Client: Which surface of the target does this nanobody cover? The target is a VOC family protein from the Bacteroidota/Chlorobiota group, possibly a single domain of it.

Target sequence: MAKVVHFEIPAEDPKRAVEFFSTVFGWKFNRWGENNDYYLTESGPKEEPGIEGAIMKWNHPDQPIVNTIQVEDIESTLKLIEENGGEIVVPLQTIPGVGKHCYFKDPSGFLHGAMEPEME

Starting nanobody: EVQLVESGGGLVQPGGSLRLSCAASGYTGIILTMGWYRQAPGKGREFVAAIFYWGSTAYADSVKGRFTISRDNSKNTVYLQMNSLRAEDTAVYYCAASIPFRGGFNYWGQGTQVTVSS

Computed backbone of the complex, before any changes:
């Protein structure tokens, strides 16, 4: 089973973006990490349906919103992506606190993330 | 930690060219975005150009058509080809890098001086 578990909303000015989503939608935010410009969302009670994500300082004016899909077996998923018209654009790597992660483009050219969580 | 070392700065006449390089080391993972900023005396640090791992680029309006950013992923190195240089391009040029899930540019080089004067 594979679901979107995270989203990233890039912003030129993340504090202004945080203020917008807080004011309009009532979202709360927690900064992730000491030196990061990355703000995790808290958009409702855990028992309500929905997903959480982040607002973050962009590096690039054309940086897209990215959804990250969690999968059980990332290496099998990479093969399926490439076999079905996708392109792995950032190779698989282990990211502390996240797990194994890659970026890919779907056949329409849109950017996504895929991940397998750290094992305990 | 990512460690960034710039090179290629120097003195050049108006209309001339320079090629800056920045090599990243001390990191075994993938650097998502690399870029260049510059800072003239008495001014803030100004965005120049950035490039994603897959090659997508962006430029400040002031350098479009004159500067070209590129990267060699096998060497973790970013380049800035600067053509048609003007006095206004005089600055310290800083290499910058980011990794996934951090936001913004998280690692910076020490800078390399570019001076454009007649």
């Amino acid at each position: 089973m594979a679901k979107v578990v995270h989203f990233e909303i890039p912003a030129e000015d993340p504090k202004r973006a945080v203020e917008f989503f807080s004011t309009v939608f009532g979202w709360k935010f927690n900064r992730w990490g000491e030196n990061n410009d990355y703000y995790l969302t808290e958009s409702g009670p855990k028992e309500e349906p929905g997903i959480e994500g982040a607002i973050m300082k962009w590096n690039h004016p054309d940086q897209p919103i990215v959804n990250t899909i969690q999968v059980e077996d990332i290496e099998s998923t990479l093969k399926l992506i490439e076999e079905n018209g996708g392109e792995i654009v950032v190779p698989l790597q282990t990211i502390p606190g996240v797990g194994k992660h890659c970026y890919f483009k779907d056949p329409s050219g849109f950017l996504h993330g895929a991940m397998e969580p750290e094992m305990e | 930690e990512v460690q960034l070392v710039e090179s290629g700065g120097g003195l050049v006449q108006p209309g001339g060219s320079l090629r800056l390089s920045c090599a990243a080391s001390g990191y075994t993972g993938i650097i998502l975005t690399m870029g260049w900023y510059r800072q003239a005396p008495g001014k803030g640090r100004e965005f120049v150009a950035a490039i994603f791992y897959w090659g997508s680029t962006a430029y400040a309006d002031s350098v479009k058509g004159r500067f070209t950013i590129s990267r060699d992923n096998s060497k973790n190195t970013v380049y800035l080809q600067m053509n048609s240089l003007r006095a206004e391009d005089t600055a310290v040029y800083y290499c910058a890098a980011s990794i996934p899930f951090r936001g913004g540019f998280n690692y910076w080089g020490q800078g390399t001086q570019v001076t454009v004067s007649s």

Consultant: It covers a patch of strands and the loops beside them. The binder's CDR1 and CDR2 lie against target V89, V90 and P91 on one side and the loop carrying N59 and H60 on the other. CDR3 reaches strand residues that include target K57, I95 and Y103. Numbering runs sequentially along each chain, with no antibody scheme. Every structure and outcome here is computed, and none has been checked by experiment.

Client: What happens with G103A, in the binder's CDR3?

Consultant: Predicted binding is much weaker. The glycine only grazes target D37, Y38, M56, K57 and N59, and with alanine the model cannot place the binder reliably. There may be no room for even a methyl group, or the loop may need a backbone shape that only glycine adopts easily.

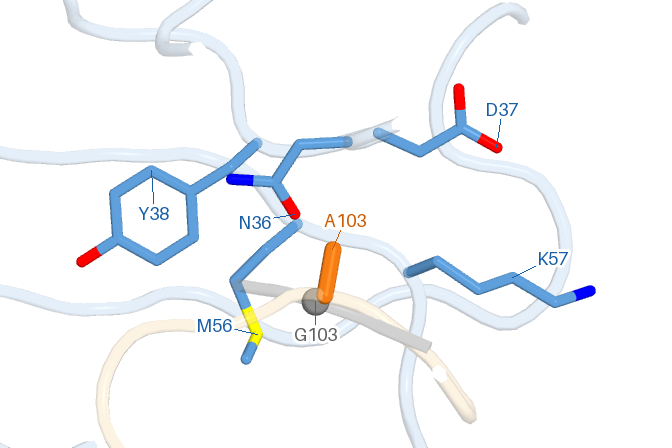
G103A near target N36, D37, Y38, M56 and K57, with the old side chain gray, the new one orange and target residues blue. Here and below, any dashes link polar atoms that lie close in one sampled model; the text goes by what most predictions agree on, which may be fewer bonds.

Client: And P100T, in the same loop?

Consultant: That variant is far less likely to bind, by the model. The proline rests against target I95 and Y103, whereas the threonine version has no dependable pose. Proline probably supplies both a nonpolar surface and a stiff bend in CDR3.

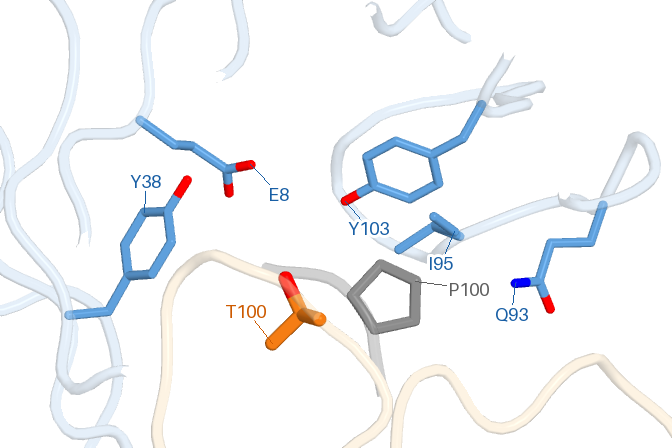
P100T, laid onto the earlier design's pose, near target Y38, I95 and Y103.

Client: How does G103D fare?

Consultant: It is a much poorer predicted binder, with no trustworthy placement. Aspartate brings a negative charge where the glycine skirts target D37, but neutral alanine also suffers, so the loss of glycine may be explanation enough.

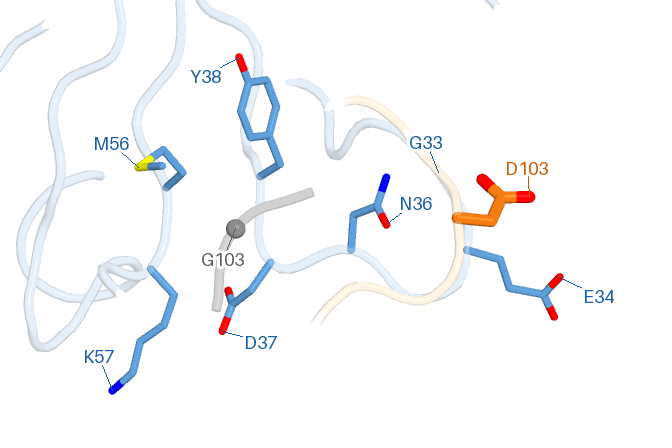
G103D, laid onto the earlier design's pose, near target D37, Y38, M56 and K57.

Client: What about Y53I, in CDR2?

Consultant: The predicted effect is negative. Tyrosine lies across target V89, V90 and P91, while isoleucine just brushes the valines. Binder I30 also loses its backbone hydrogen bond to target Q93, binder S56 its bond to target H60, and binder L32 its contact with target Y103. A broad ring seems to cover this nonpolar ridge better than a short, branched chain.

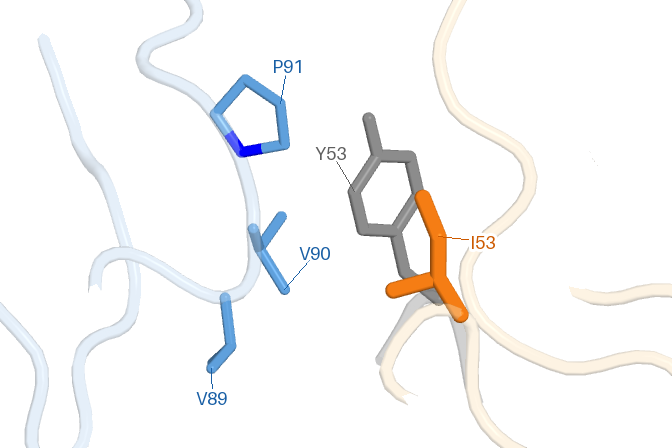
Y53I beside target V89, V90 and P91.

Client: What does G104Q do in CDR3?

Consultant: It is predicted to bind worse. This glycine makes a backbone-to-backbone hydrogen bond with target K57, and its backbone also bonds to target N59. With glutamine the pose becomes uncertain. A side chain plausibly hinders the close approach those bonds need.

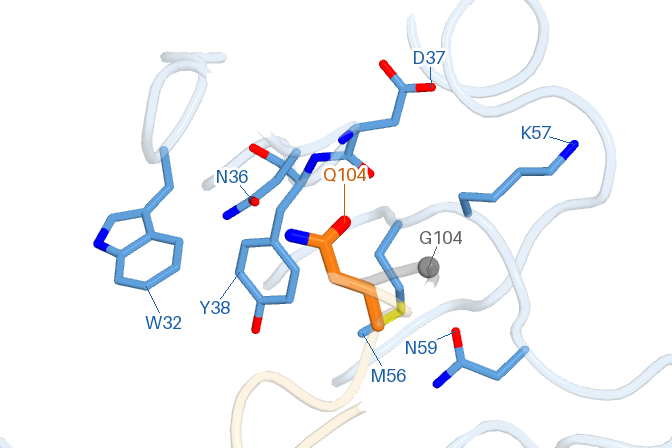
G104Q near target M56, K57 and N59.

Client: And F101H, also in CDR3?

Consultant: Predicted binding is far weaker. The phenylalanine nestles among target H6, E8, W32, Y38, I95, V98 and H101, and the histidine variant finds no convincing pose. Histidine keeps a ring, but a smaller, more polar one, which likely suits this largely aromatic and aliphatic pocket poorly.

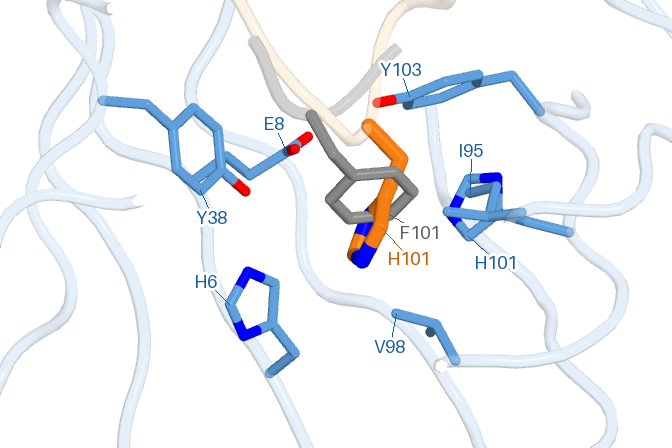
F101H among target H6, Y38, I95, V98 and H101.

Client: How about S98F, earlier in that loop?

Consultant: The result is a poorer predicted binder. Serine's hydrogen bond to target N59 gives way to a ring against target M56. Binder T33, F52 and F101 pick up target H60, D62 and M115, respectively, but binder A58, P100 and F101 lose target H60, I95 and E8. The bulk appears to shift the interface without making up for what is lost.

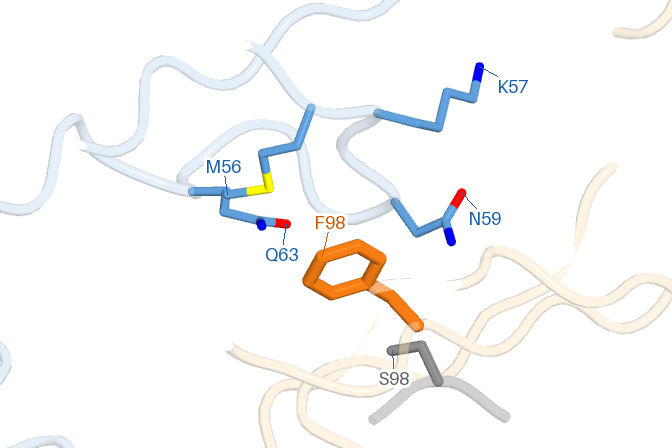
S98F near target M56, K57 and N59.

Client: What comes of L32W, in CDR1?

Consultant: It is less likely to bind, by the model. Leucine touches target Y103. Tryptophan keeps that contact, reaches target V90 and hydrogen-bonds to target N59, while binder F101 loses target E8. These contacts don't readily explain the decline, and they show that touching more of the target need not help.

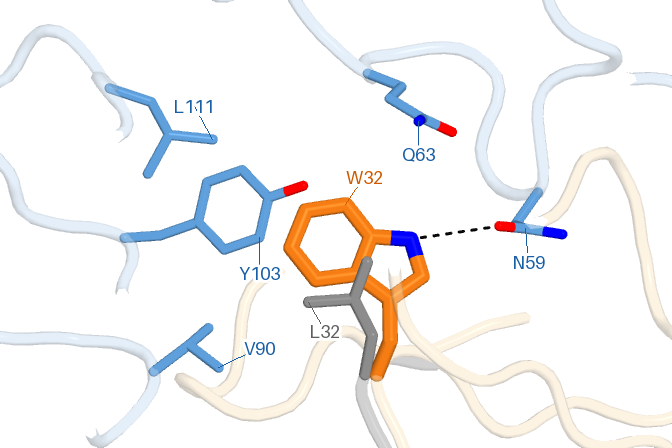
L32W near target N59, V90 and Y103.

Client: What is the outcome for G103Q?

Consultant: The predicted effect is strongly negative. The glycine's light contact around target Y38 and M56 is replaced by no reliable arrangement at all. Small, charged and long polar side chains all fare badly here, which points to a need for glycine itself.

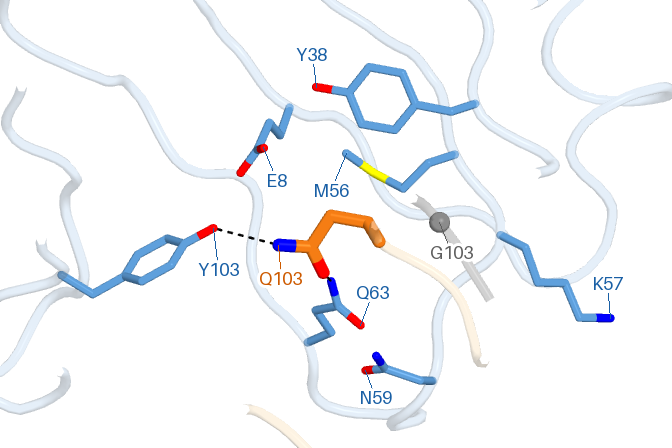
G103Q near target Y38, M56, K57 and N59.

Client: And G104D?

Consultant: It is predicted to bind much worse. No credible pose remains to show the glycine's backbone bonds to target K57 and N59. One might expect aspartate to pair with that lysine, but the original bond is between backbones. As with glutamine, a side chain probably disturbs the loop's fit.

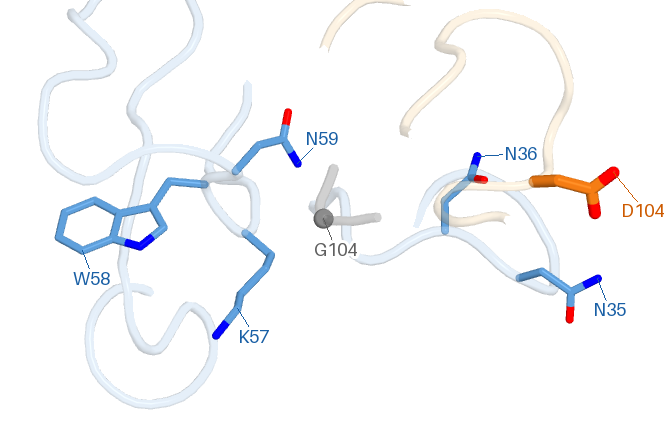
G104D, laid onto the earlier design's pose, near target K57, W58 and N59.

Client: How does F101V turn out?

Consultant: This is a far poorer predicted binder, and its placement is unresolved. Valine is nonpolar but probably too short to span the pocket from target W32 to I95 as phenylalanine does. Hydrophobic character alone seems insufficient.

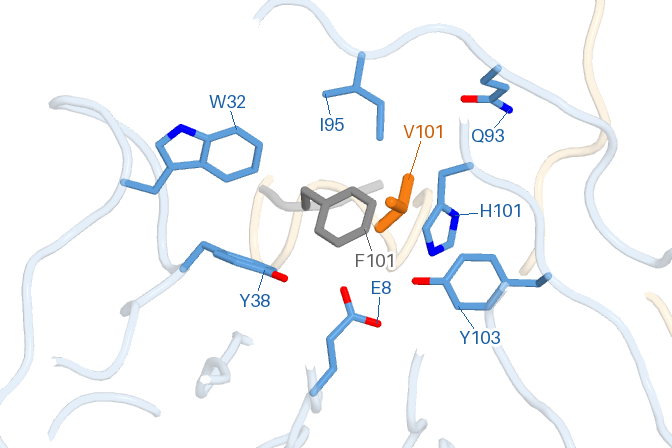
F101V near target W32, Y38, I95 and H101.

Client: What about S98H?

Consultant: Predicted binding is much weaker. Histidine could in principle replace serine's hydrogen bond to target N59, yet the model settles on no pose. Taken with phenylalanine, this suggests that the position has little room for a ring, polar or not.

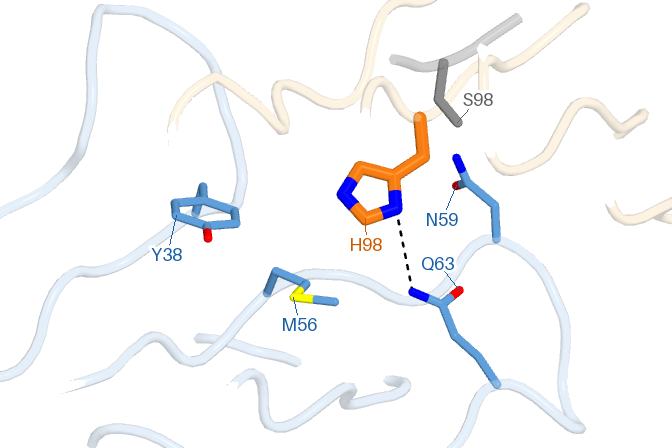
S98H near target M56, N59 and Q63.

Client: What happens with F52Y, in CDR2?

Consultant: Predicted binding is stronger. Phenylalanine contacts target H60 and Q63; tyrosine gives up Q63 but stays against H60 and hydrogen-bonds to it. Binder F47 gains target H60, binder W54 gains target K105, and the backbone of binder F105 bonds to target N59. Meanwhile binder T33 lets go of N59 and binder S56 loses its bond to H60. The added hydroxyl may suit this polar loop, though the surrounding shifts could matter too. This becomes the best design so far.

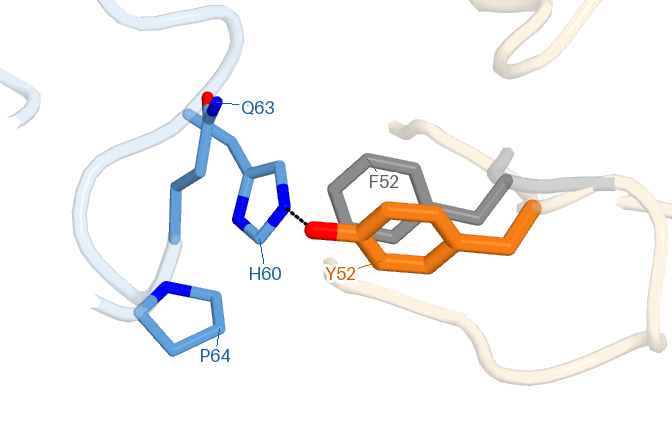
F52Y beside target H60, Q63 and P64.

Client: With Y52 kept, what does T57P do in CDR2?

Consultant: The design is predicted to bind much better. In the Y52 design the threonine has no consistent target contact, and proline only skims target H60. However, binder T33 regains its hydrogen bond and packing with target N59, and binder S56 its backbone bond to H60. Binder F47 and A58 stop leaning on H60, and Y52 loses its hydrogen bond there. The benefit is probably indirect, with proline holding CDR2 in a suitable shape. The best design so far now carries both mutations.

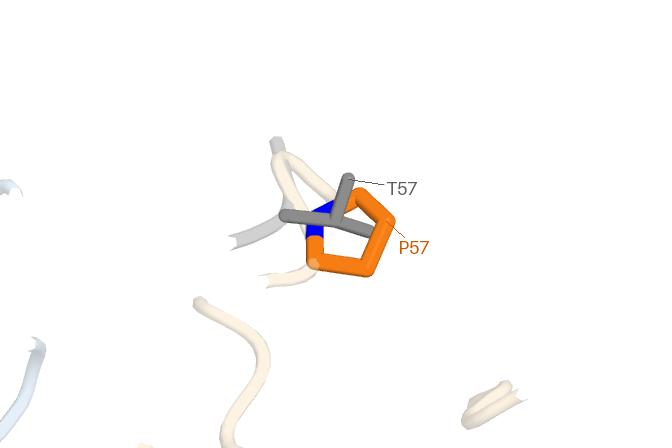
T57P, with no target residue close enough to be drawn.

Client: On that background, how does F105W in CDR3 fare?

Consultant: The predicted effect is negative. Either ring sits against target N59. With tryptophan, binder Y52 and A58 recover their contacts with target H60, and binder F101 touches target E8. But binder T33 loses N59, and binder S56 its bond to H60. The larger ring seems to undo part of the arrangement that came with the proline.

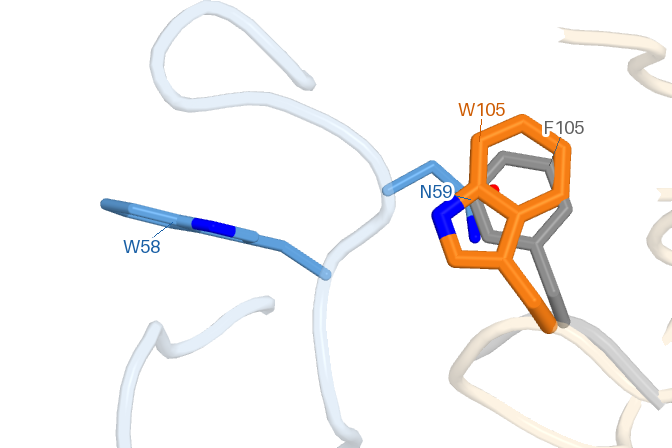
F105W beside target W58 and N59.

Client: And F101L?

Consultant: It is much less likely to bind, by the model. Leucine keeps target I95, V98 and H101 but misses target H6 and W32, which phenylalanine reaches, and binder P100 slips off I95. Together with histidine and valine, this suggests that the pocket needs a large, flat, nonpolar ring.

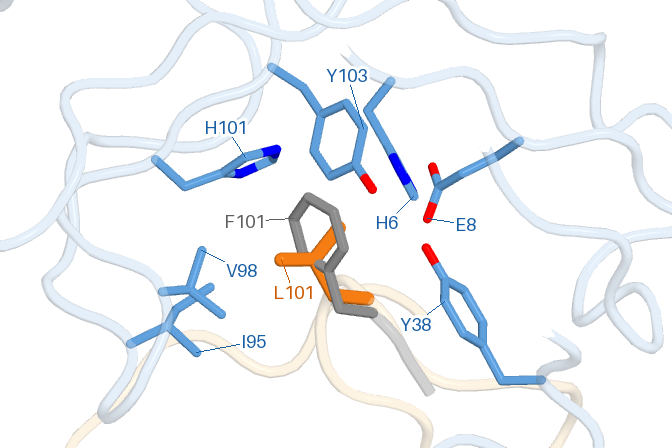
F101L among target H6, I95, V98 and H101.

Client: What does Y52L do?

Consultant: It makes a far poorer predicted binder. Tyrosine rests on target H60, while leucine leaves the model without a firm pose. Both phenylalanine and tyrosine support a defined complex, so an aromatic face against that histidine is likely what leucine lacks.

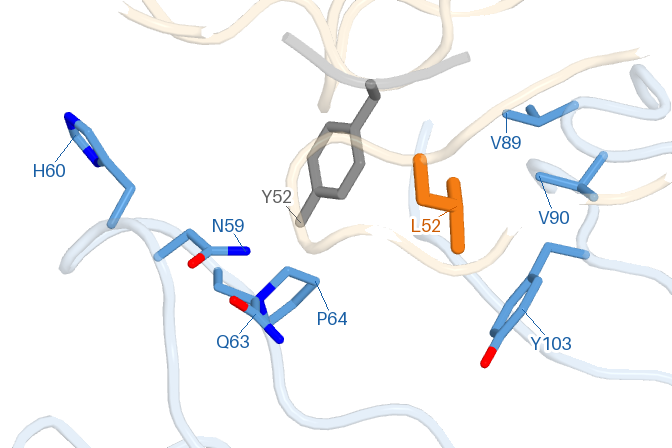
Y52L near target N59, H60, Q63 and P64.

Client: Which design is best overall?

Consultant: The one carrying F52Y and T57P, and no other mutation. Its predicted binding is much stronger than that of the starting nanobody, and the model is confident about its interface.

Final nanobody: EVQLVESGGGLVQPGGSLRLSCAASGYTGIILTMGWYRQAPGKGREFVAAIYYWGSPAYADSVKGRFTISRDNSKNTVYLQMNSLRAEDTAVYYCAASIPFRGGFNYWGQGTQVTVSS

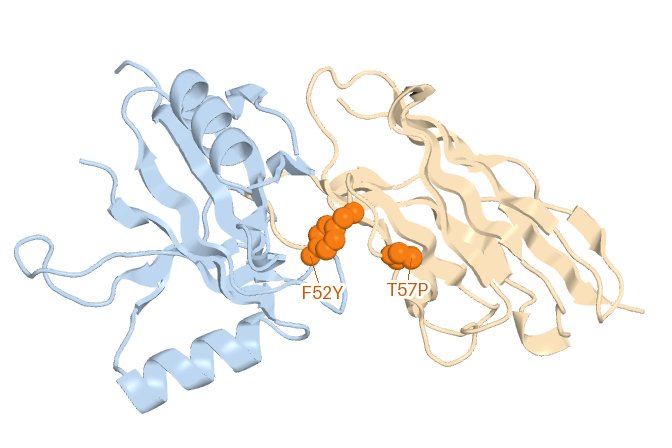
The whole final complex, with the target pale blue, the binder pale orange and the side chains that differ from the start as orange spheres.

Client: So what does this target want from a binder?

Consultant: In CDR3, the predictions favor phenylalanine at binder position 101, filling the pocket of target H6, W32, I95, V98 and H101, with binder P100 against target I95 and Y103. They favor glycine at binder 103 and 104, whose backbones bond to target N36 and K57 in the final model. Around target N59, they prefer the small, hydrogen-bonding binder S98 to a ring, and binder F105 to tryptophan.

In CDR2, they favor tyrosine at 52 against target H60, tyrosine at 53 over target V90 and P91, and proline at 57, probably for loop shape. In CDR1, leucine at 32 is preferred to tryptophan against target Y103. Binder I30, T33, W54 and S56 also carry contacts, though no step tests them directly.

The changes to avoid, by these predictions, are adding side chains to the CDR3 glycines, replacing binder P100 with threonine, making binder F101 smaller or more polar, trading the rings at binder 52 and 53 for aliphatic chains, and adding bulk at binder 32, 98 or 105.